Side-chain swaps in a minibinder against a bacterial cadherin domain-containing protein

A site built from exposed strands and long loops poses a double problem: a binder must cover scattered nonpolar side chains while satisfying the polar groups between them. Here the site belonged to a cadherin domain-containing protein from an Oscillospiraceae bacterium, and the binder was a 66-residue minibinder with three strands and two helices.

Target sequence: MNENISPPPETGTGYLVVQVTTANNAIPLANAAVTIRESDGGTVLYELRSGPDGRTDRVGLSAPPRSLSMSPSENRPYALYNIEVRLSDYENAFYQNVPVFDGITAIQQANLRPTPENGSPGDFTLNDGQQFEGEEPKLWRG

Starting binder: GRIRKLYVFRYRARDGKIWWARVESPSEMLEAVRKIEGRPNITEDDLFALIEAGRLEVRMFLYEAQ

Predicted complex (target, then binder):
């Protein structure tokens, strides 16, 4: 929980694009509403829309400067943000703790599930940010 | 492709301090742990043992190459 002993200085700038899809990332979804907030759940930083290719505009976000990550450091080398994605006929999707690194464009996949015909209002999917396909469990075997 | 992978480790050193580093390969991680401990003879097998003990964790992140 308290793995960061001191707050990282956030003088760097990272970038974020949200890719909104359905059908296991096969079908892009246009016109989805995307809200990006600080990870504490407070300040709204951006309100965006996905375009015809399912992607939002790329936005800038504060992050610890890259120089802090060039060698081992007591500071976590990335900042965290929360993303909410909404589109009619789909369950809302929420991605917590999306990491953003100075000088790097993070991509968050948001694969939305259609709302079932008998689904409840307000149903949503809560996810960790930037989930990757399987963790490489042993030293990258390569 | 333009989607790339980035790895970050979090390591609890023998003195209890928590260290973070970005690495692109297991070799970089090994060198970082060697440097943190001041012990050039640490091996990959030692890294496996540290992971098993919960002292070393590695996370993968996806990013778009520029």
């Amino acid at each position: 929980m308290n793995e960061n002993i001191s707050p990282p200085p956030e003088t760097g700038t990272g970038y974020l694009v949200v890719q909104v899809t359905t059908a296991n990332n096969a079908i892009p979804l246009a016109n989805a509403a995307v809200t990006i907030r600080e990870s504490d759940g407070g300040t709204v930083l951006y309100e965006l829309r996905s375009g015809p290719d399912g992607r939002t505009d790329r936005v800038g976000l504060s992050a610890p400067p890259r120089s802090l990550s060039m060698s081992p450091s007591e500071n976590r080398p990335y900042a965290l943000y929360n993303i909410e994605v909404r589109l009619s006929d789909y369950e809302n999707a929420f991605y917590q703790n999306v990491p953003v690194f100075d000088g790097i464009t993070a991509i968050q996949q948001a694969n939305l599930r259609p709302t079932p015909e008998n689904g409840s209002p307000g149903d949503f999917t809560l996810n960790d940010g930037q989930q990757f396909e399987g963790e490489e469990p042993k030293l990258w075997r390569g | 492709g333009r989607i790339r992978k980035l790895y970050v480790f979090r390591y609890r050193a023998r003195d209890g301090k928590i260290w973070w580093a970005r690495v692109e390969s297991p070799s970089e991680m090994l060198e970082a742990v060697r440097k943190i401990e001041g012990r050039p003879n640490i091996t990959e097998d030692d890294l496996f043992a540290l992971i098993e003990a919960g002292r070393l964790e590695v996370r993968m992140f996806l990013y778009e190459a520029q």

All structures and binding effects below were computed, and would need experiments to confirm them. Each mutant was made from the best design so far and compared with it. Target residues are labelled as such; all others are the binder's.

1. The K5P, S25T, Q66N mutant was predicted to be less able to bind. Loop residue 66 lost its glancing contact with target R58 and T105, while residue 25 still grazed target W140. Position 5 had no steady partner, but proline removes a backbone hydrogen-bond donor and may have disturbed strand 1.

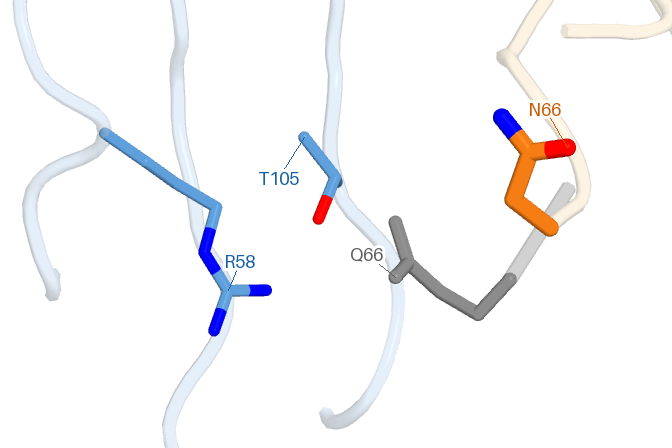
Q66N near target R58 and T105, with the old side chain gray, the new one orange and target residues blue. Here and below, any dashes link polar atoms that lie close in one sampled model; the text counts only contacts that most of the models share.

2. For I51R with F61V, the computed change in binding was an increase, and both were kept. On helix 2, R51 reached target W140, where isoleucine had lacked a partner. On strand 3, F61 had covered target Y78, P99 and F101; valine retained only the proline. Arginine lies well against aromatic rings, and R59 also gained a hydrogen bond to the target N97 backbone, but neither swap could be credited alone.

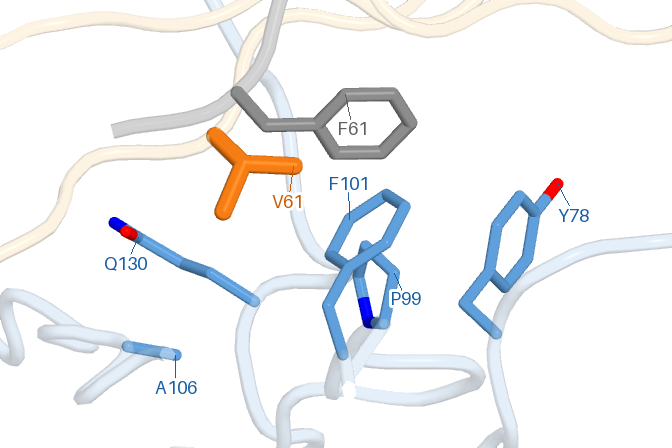
F61V with target Y78, P99, F101, A106 and Q130.

3. Following E44I, the binder was predicted to bind far more weakly. The helix 2 glutamate had only brushed target L139, and isoleucine found no lasting contact. So small a change at the interface did not explain the loss.

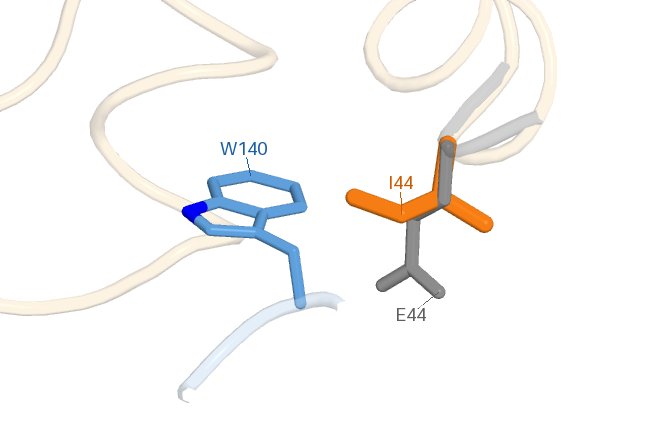
E44I near target W140, with the old binder laid onto the new pose.

4. W19V: essentially no change in predicted binding, and the swap was not kept. On strand 2, tryptophan had lain along target P72, S73 and E74. Valine held only the proline while K17 picked up the glutamate, suggesting that the large ring was dispensable.

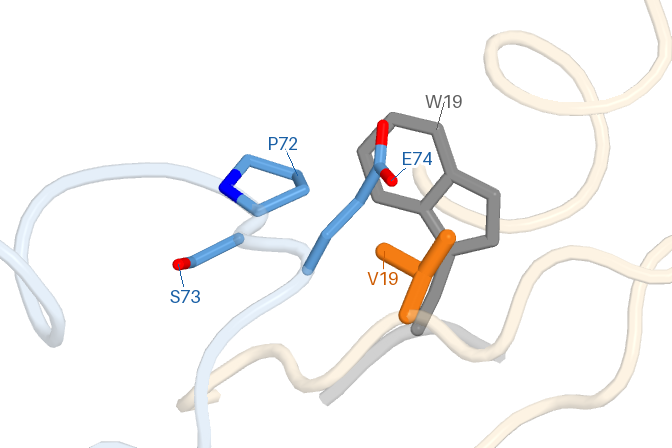
W19V beside target P72, S73 and E74.

5. Carrying I18T and A21D, the binder was expected to bind about as before, and neither was retained. On strand 2, residue 18 still skimmed target S73 and E74, and D21 added a salt bridge to target R66. That arginine also came close to the binder's R22, so repulsion may have cancelled the benefit.

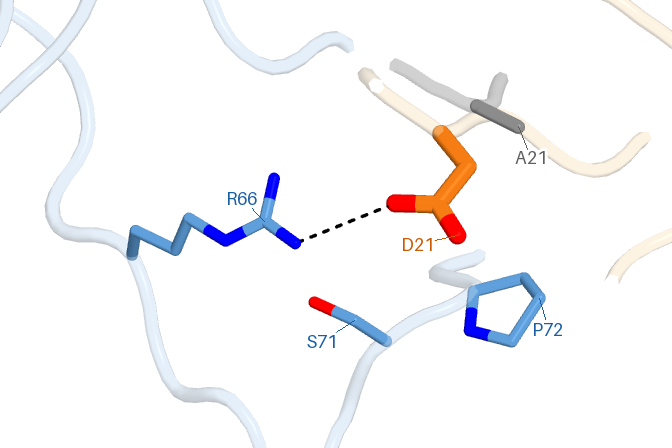
A21D with target R66, S71 and P72.

6. The modelled outcome of F48Y, M60Y and L62S was a much less stable complex. Residue 48 left target W140, and the binder shifted. Y60 and S62 hydrogen-bonded to target E133, but residue 62 lost its backbone pairing with target I107. The new bonds apparently did not repay the displacement of strand 3.

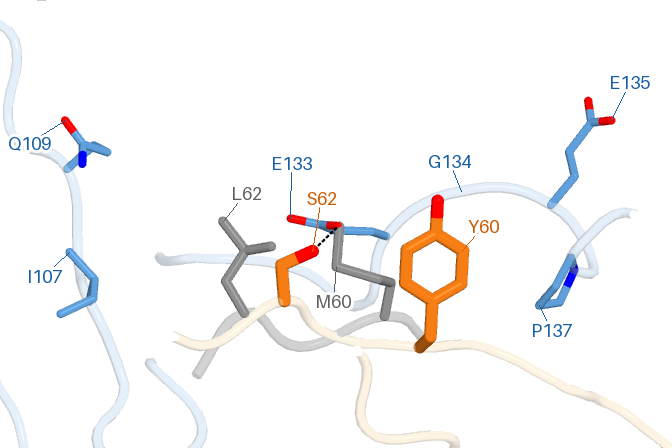
M60Y and L62S with target I107, Q109, E133 and P137.

7. The M60E mutant was predicted to be better able to bind, and was carried forward. Methionine had scarcely reached target F132, whereas glutamate rested against target P137, and I3 regained target I107. No salt bridge appeared; a charged tip may simply have suited a partly exposed position on strand 3.

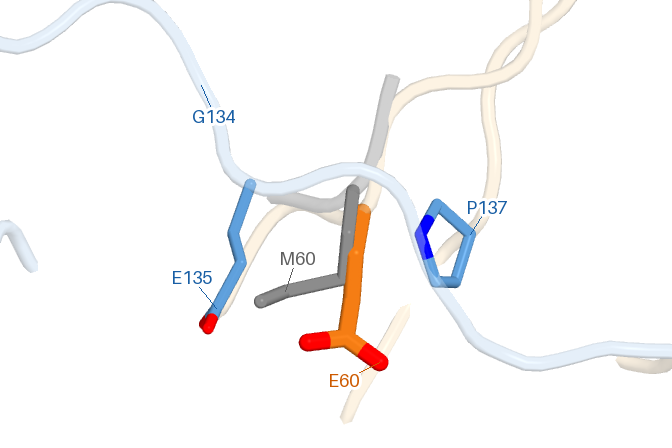
M60E beside target G134, E135 and P137.

8. For L56S, the computed change in binding was a large decrease. This strand 3 leucine had pressed against target W140, and serine made no steady contact. Losing nonpolar cover for the indole ring was a likely cause.

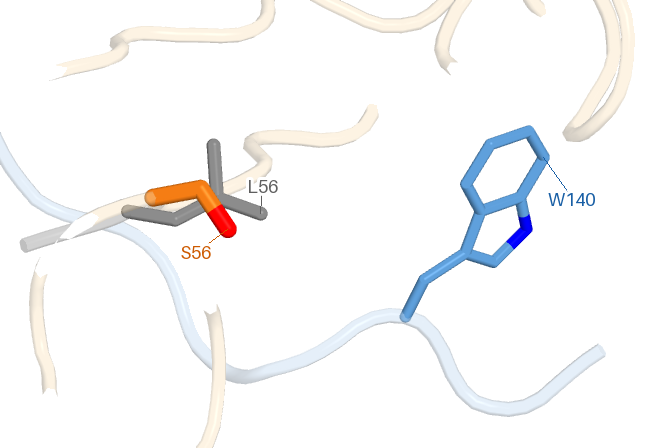
L56S beside target W140.

9. Following I18V and P26V, modelled binding was weaker. Residue 18 remained peripheral, while residue 26 on helix 1 moved from target L139 to W140, and I3 lost target I107. Another contact with the tryptophan was evidently no guarantee of improvement.

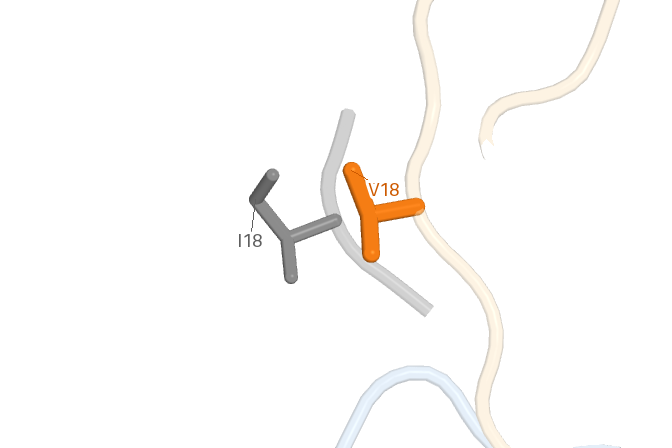
I18V, with no target residue close enough to draw.

10. L6F, R59E and L62P: a worse binder by prediction. In a shifted pose, F6 reached target F101 and I104, and residue 59 traded target N97 and P99 for the target's K138 to W140 stretch. Residue 62 lost its backbone pairing with target I107, plausibly because proline has no amide hydrogen, though the effects were not separated.

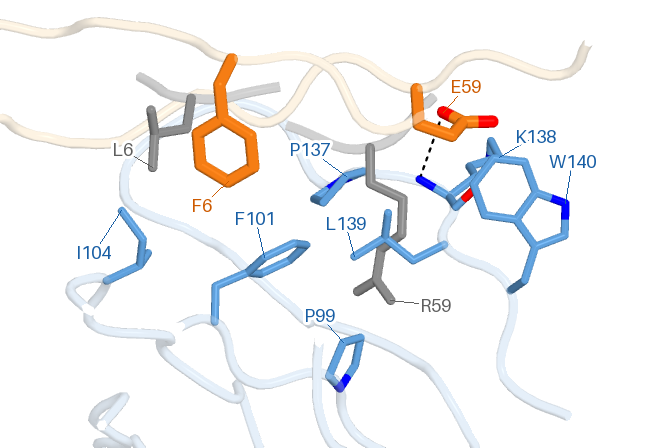
R59E and L6F with target P99, F101, I104 and P137 to W140.

11. Carrying L6I and I18S, the design was expected to bind more weakly than the best design so far. On strand 1, residue 6 exchanged a faint touch on target I104 for contact with target F101, while residue 18 stayed marginal. The contacts offered no clear cause, although serine favors strands less than isoleucine does.

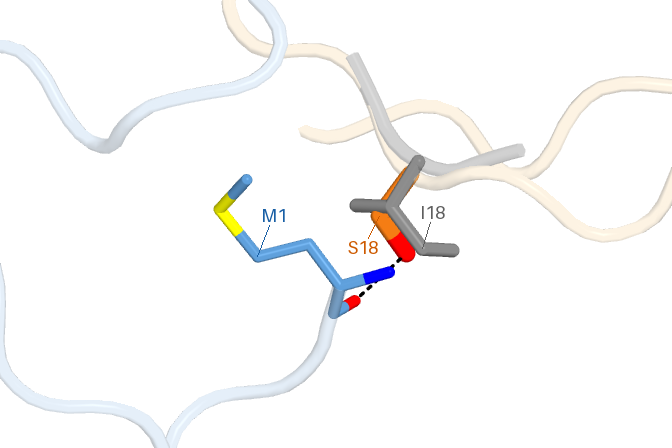
I18S with target M1.

12. R59T was computed to destabilize the complex greatly. Arginine had lain across target P99 and hydrogen-bonded to the target N97 backbone. Threonine instead met target Q130 and F132 and bonded to the target Q131 backbone, while I3 lost target I107. Arginine's reach or charge probably mattered here.

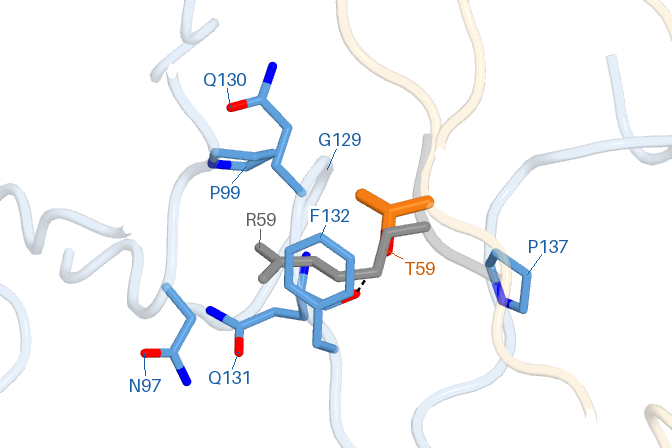
R59T with target N97, P99 and Q130 to F132.

13. The L47Y mutant was predicted to be less able to bind. This helix 2 position switched from target W140 to L139, and I3 again left target I107. The bulkier, more polar tyrosine may have fitted poorly beside the indole.

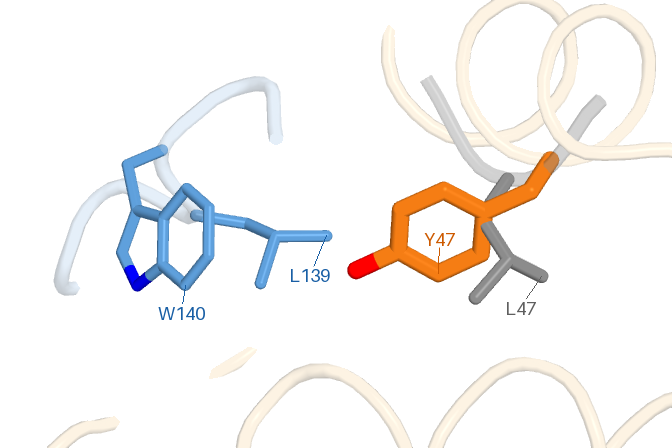
L47Y beside target L139 and W140.

14. For W19V, R22V and F48K, the computed change in binding was a steep decrease. The mutant could not be placed reliably, so its contacts were unknown. Previously W19 had met target P72 to E74, R22 target S69, F101 and I104, and F48 target R141. Since W19V alone had been tolerated, suspicion fell on the other swaps.

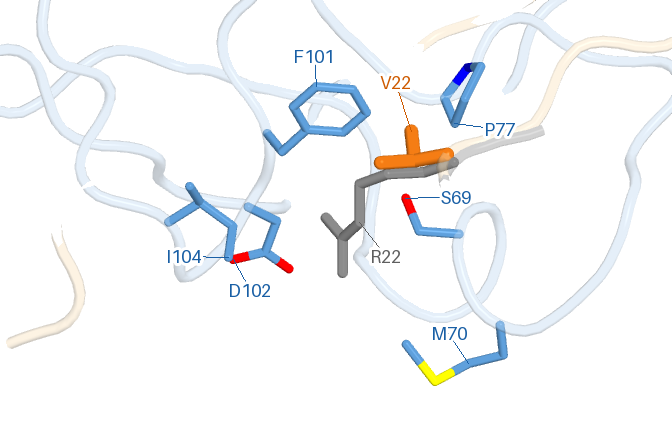
R22V laid onto the earlier design's pose, near target S69, P77, F101 and I104.

15. Following I18T, R22H and R59Q, predicted binding was far weaker. Strand 2 slid, with T18 replacing W20 as the backbone partner of target S73. H22 hydrogen-bonded to target S69 but gave up target I104, and Q59 lost target N97 and P99, merely grazing target P137. Removing R59 may have contributed, as in mutant 12.

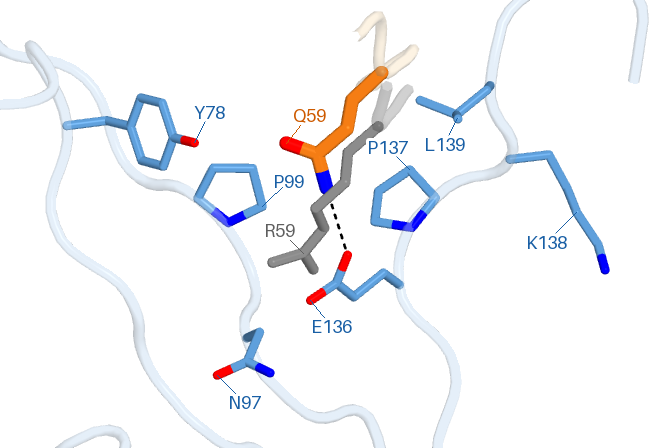
R59Q with target N97, P99 and P137.

16. V8T, I18D and W19F: about the same modelled binding, and none was kept. Threonine, similar in shape to valine, preserved contact with target Y78 and F101. D18 stayed at the margin, and F19 held only target E74, again suggesting a tolerant position.

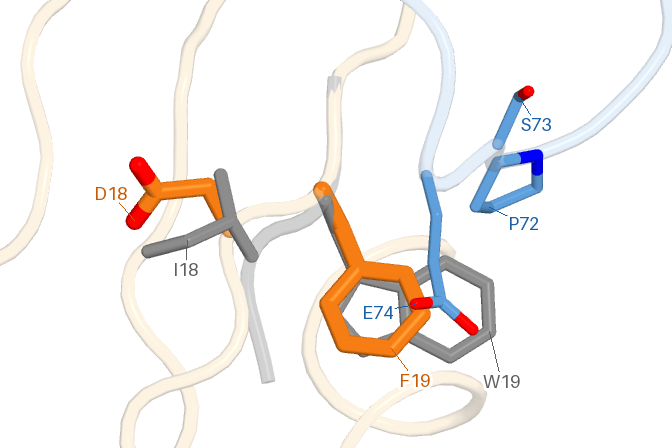
W19F and I18D beside target P72, S73 and E74.

17. Carrying I3V, R22F and E64L, the binder was expected to bind more strongly, and became the best design so far. V3 kept target I107. F22 left target S69, retained target F101 and I104, and added target P77 and R66, with a backbone hydrogen bond to the latter. L64 gave up a salt bridge to target R55 but reached target V17 and stayed paired with the target T105 backbone. The pose shifted, and I18 replaced W20 in pairing with target S73. Better nonpolar matching was a plausible cause, though no swap was isolated.

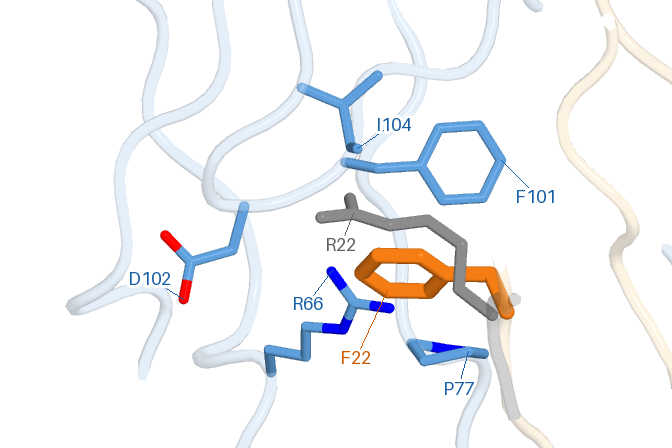
R22F with target R66, P77, F101 and I104, the old binder laid onto the new pose.

18. L62Y left the modelled stability of the complex about unchanged, and was not adopted. Tyrosine kept leucine's contacts with target Q130 and added backbone pairing with target I107. E57 lost its hydrogen bond to the target L139 backbone, perhaps offsetting that gain.

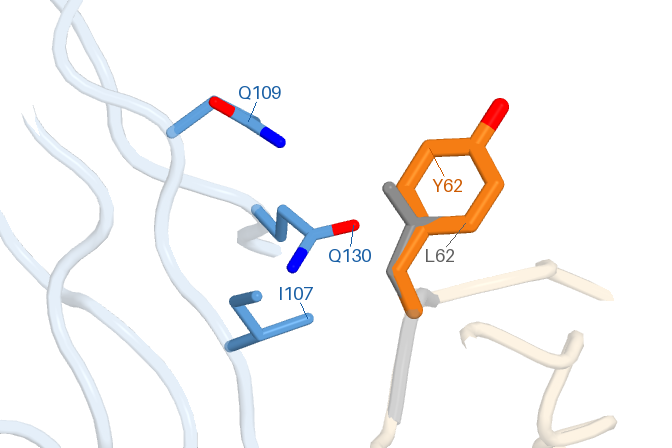
L62Y with target I107, Q109 and Q130.

19. The W19Y, E60R, Y63H mutant was predicted to be much less able to bind. Y19 kept target M70 to P72, and residue 60, formerly just touching target Q131, formed a salt bridge and backbone pairing with target E133. However, the binder shifted: residue 63 left target I104 for Q131, V3 lost target I107 and W20 lost target Y78. The polar gains seemed a poor exchange for that packing.

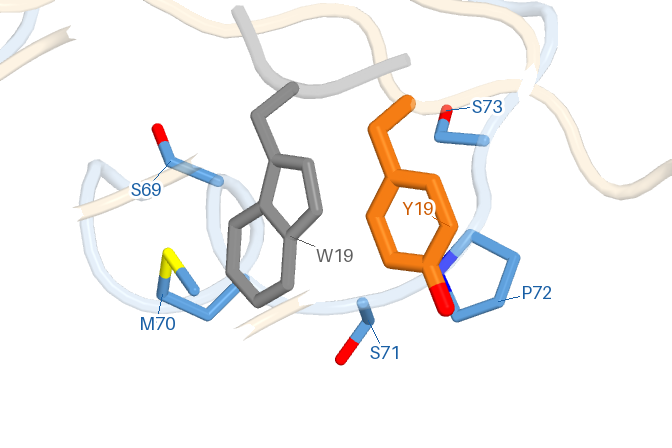
W19Y beside target S69 to S73.

The best design overall was mutant 17, which carried I3V, R22F, I51R, M60E, F61V and E64L. It was predicted to bind far better than the starting binder, with a confidently modelled interface.

Final binder: GRVRKLYVFRYRARDGKIWWAFVESPSEMLEAVRKIEGRPNITEDDLFALREAGRLEVREVLYLAQ

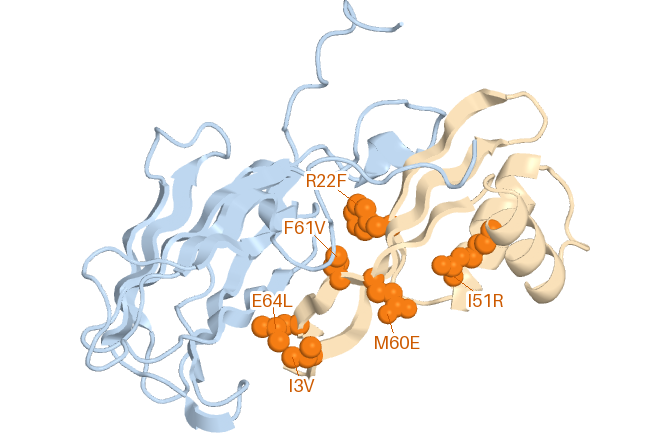
The final complex, with the target pale blue, the binder pale orange and side chains that differ from the start as orange spheres.

The predictions favored nonpolar cover of target F101 and I104, shared among L6, V8, F22, V61 and Y63, with V3 and L64 against target I107. A large aromatic, W20, spanned target E74 to Y78, and backbone pairing joined I18 to target S73 and L64 to target T105. Position 60 preferred glutamate to methionine, while position 19 accepted smaller nonpolar residues and position 62 accepted tyrosine.

Single swaps made before the last change of pose also favored keeping the long, basic R59, the leucines at 47 and 56 that then faced target W140, and, for unclear reasons, E44. The predictions argued against a small polar residue at 56 and, less certainly because other swaps came along, against proline in the strands. New salt bridges or hydrogen bonds brought no predicted gain when they came with nearby like charges or pulled the binder off its nonpolar contacts.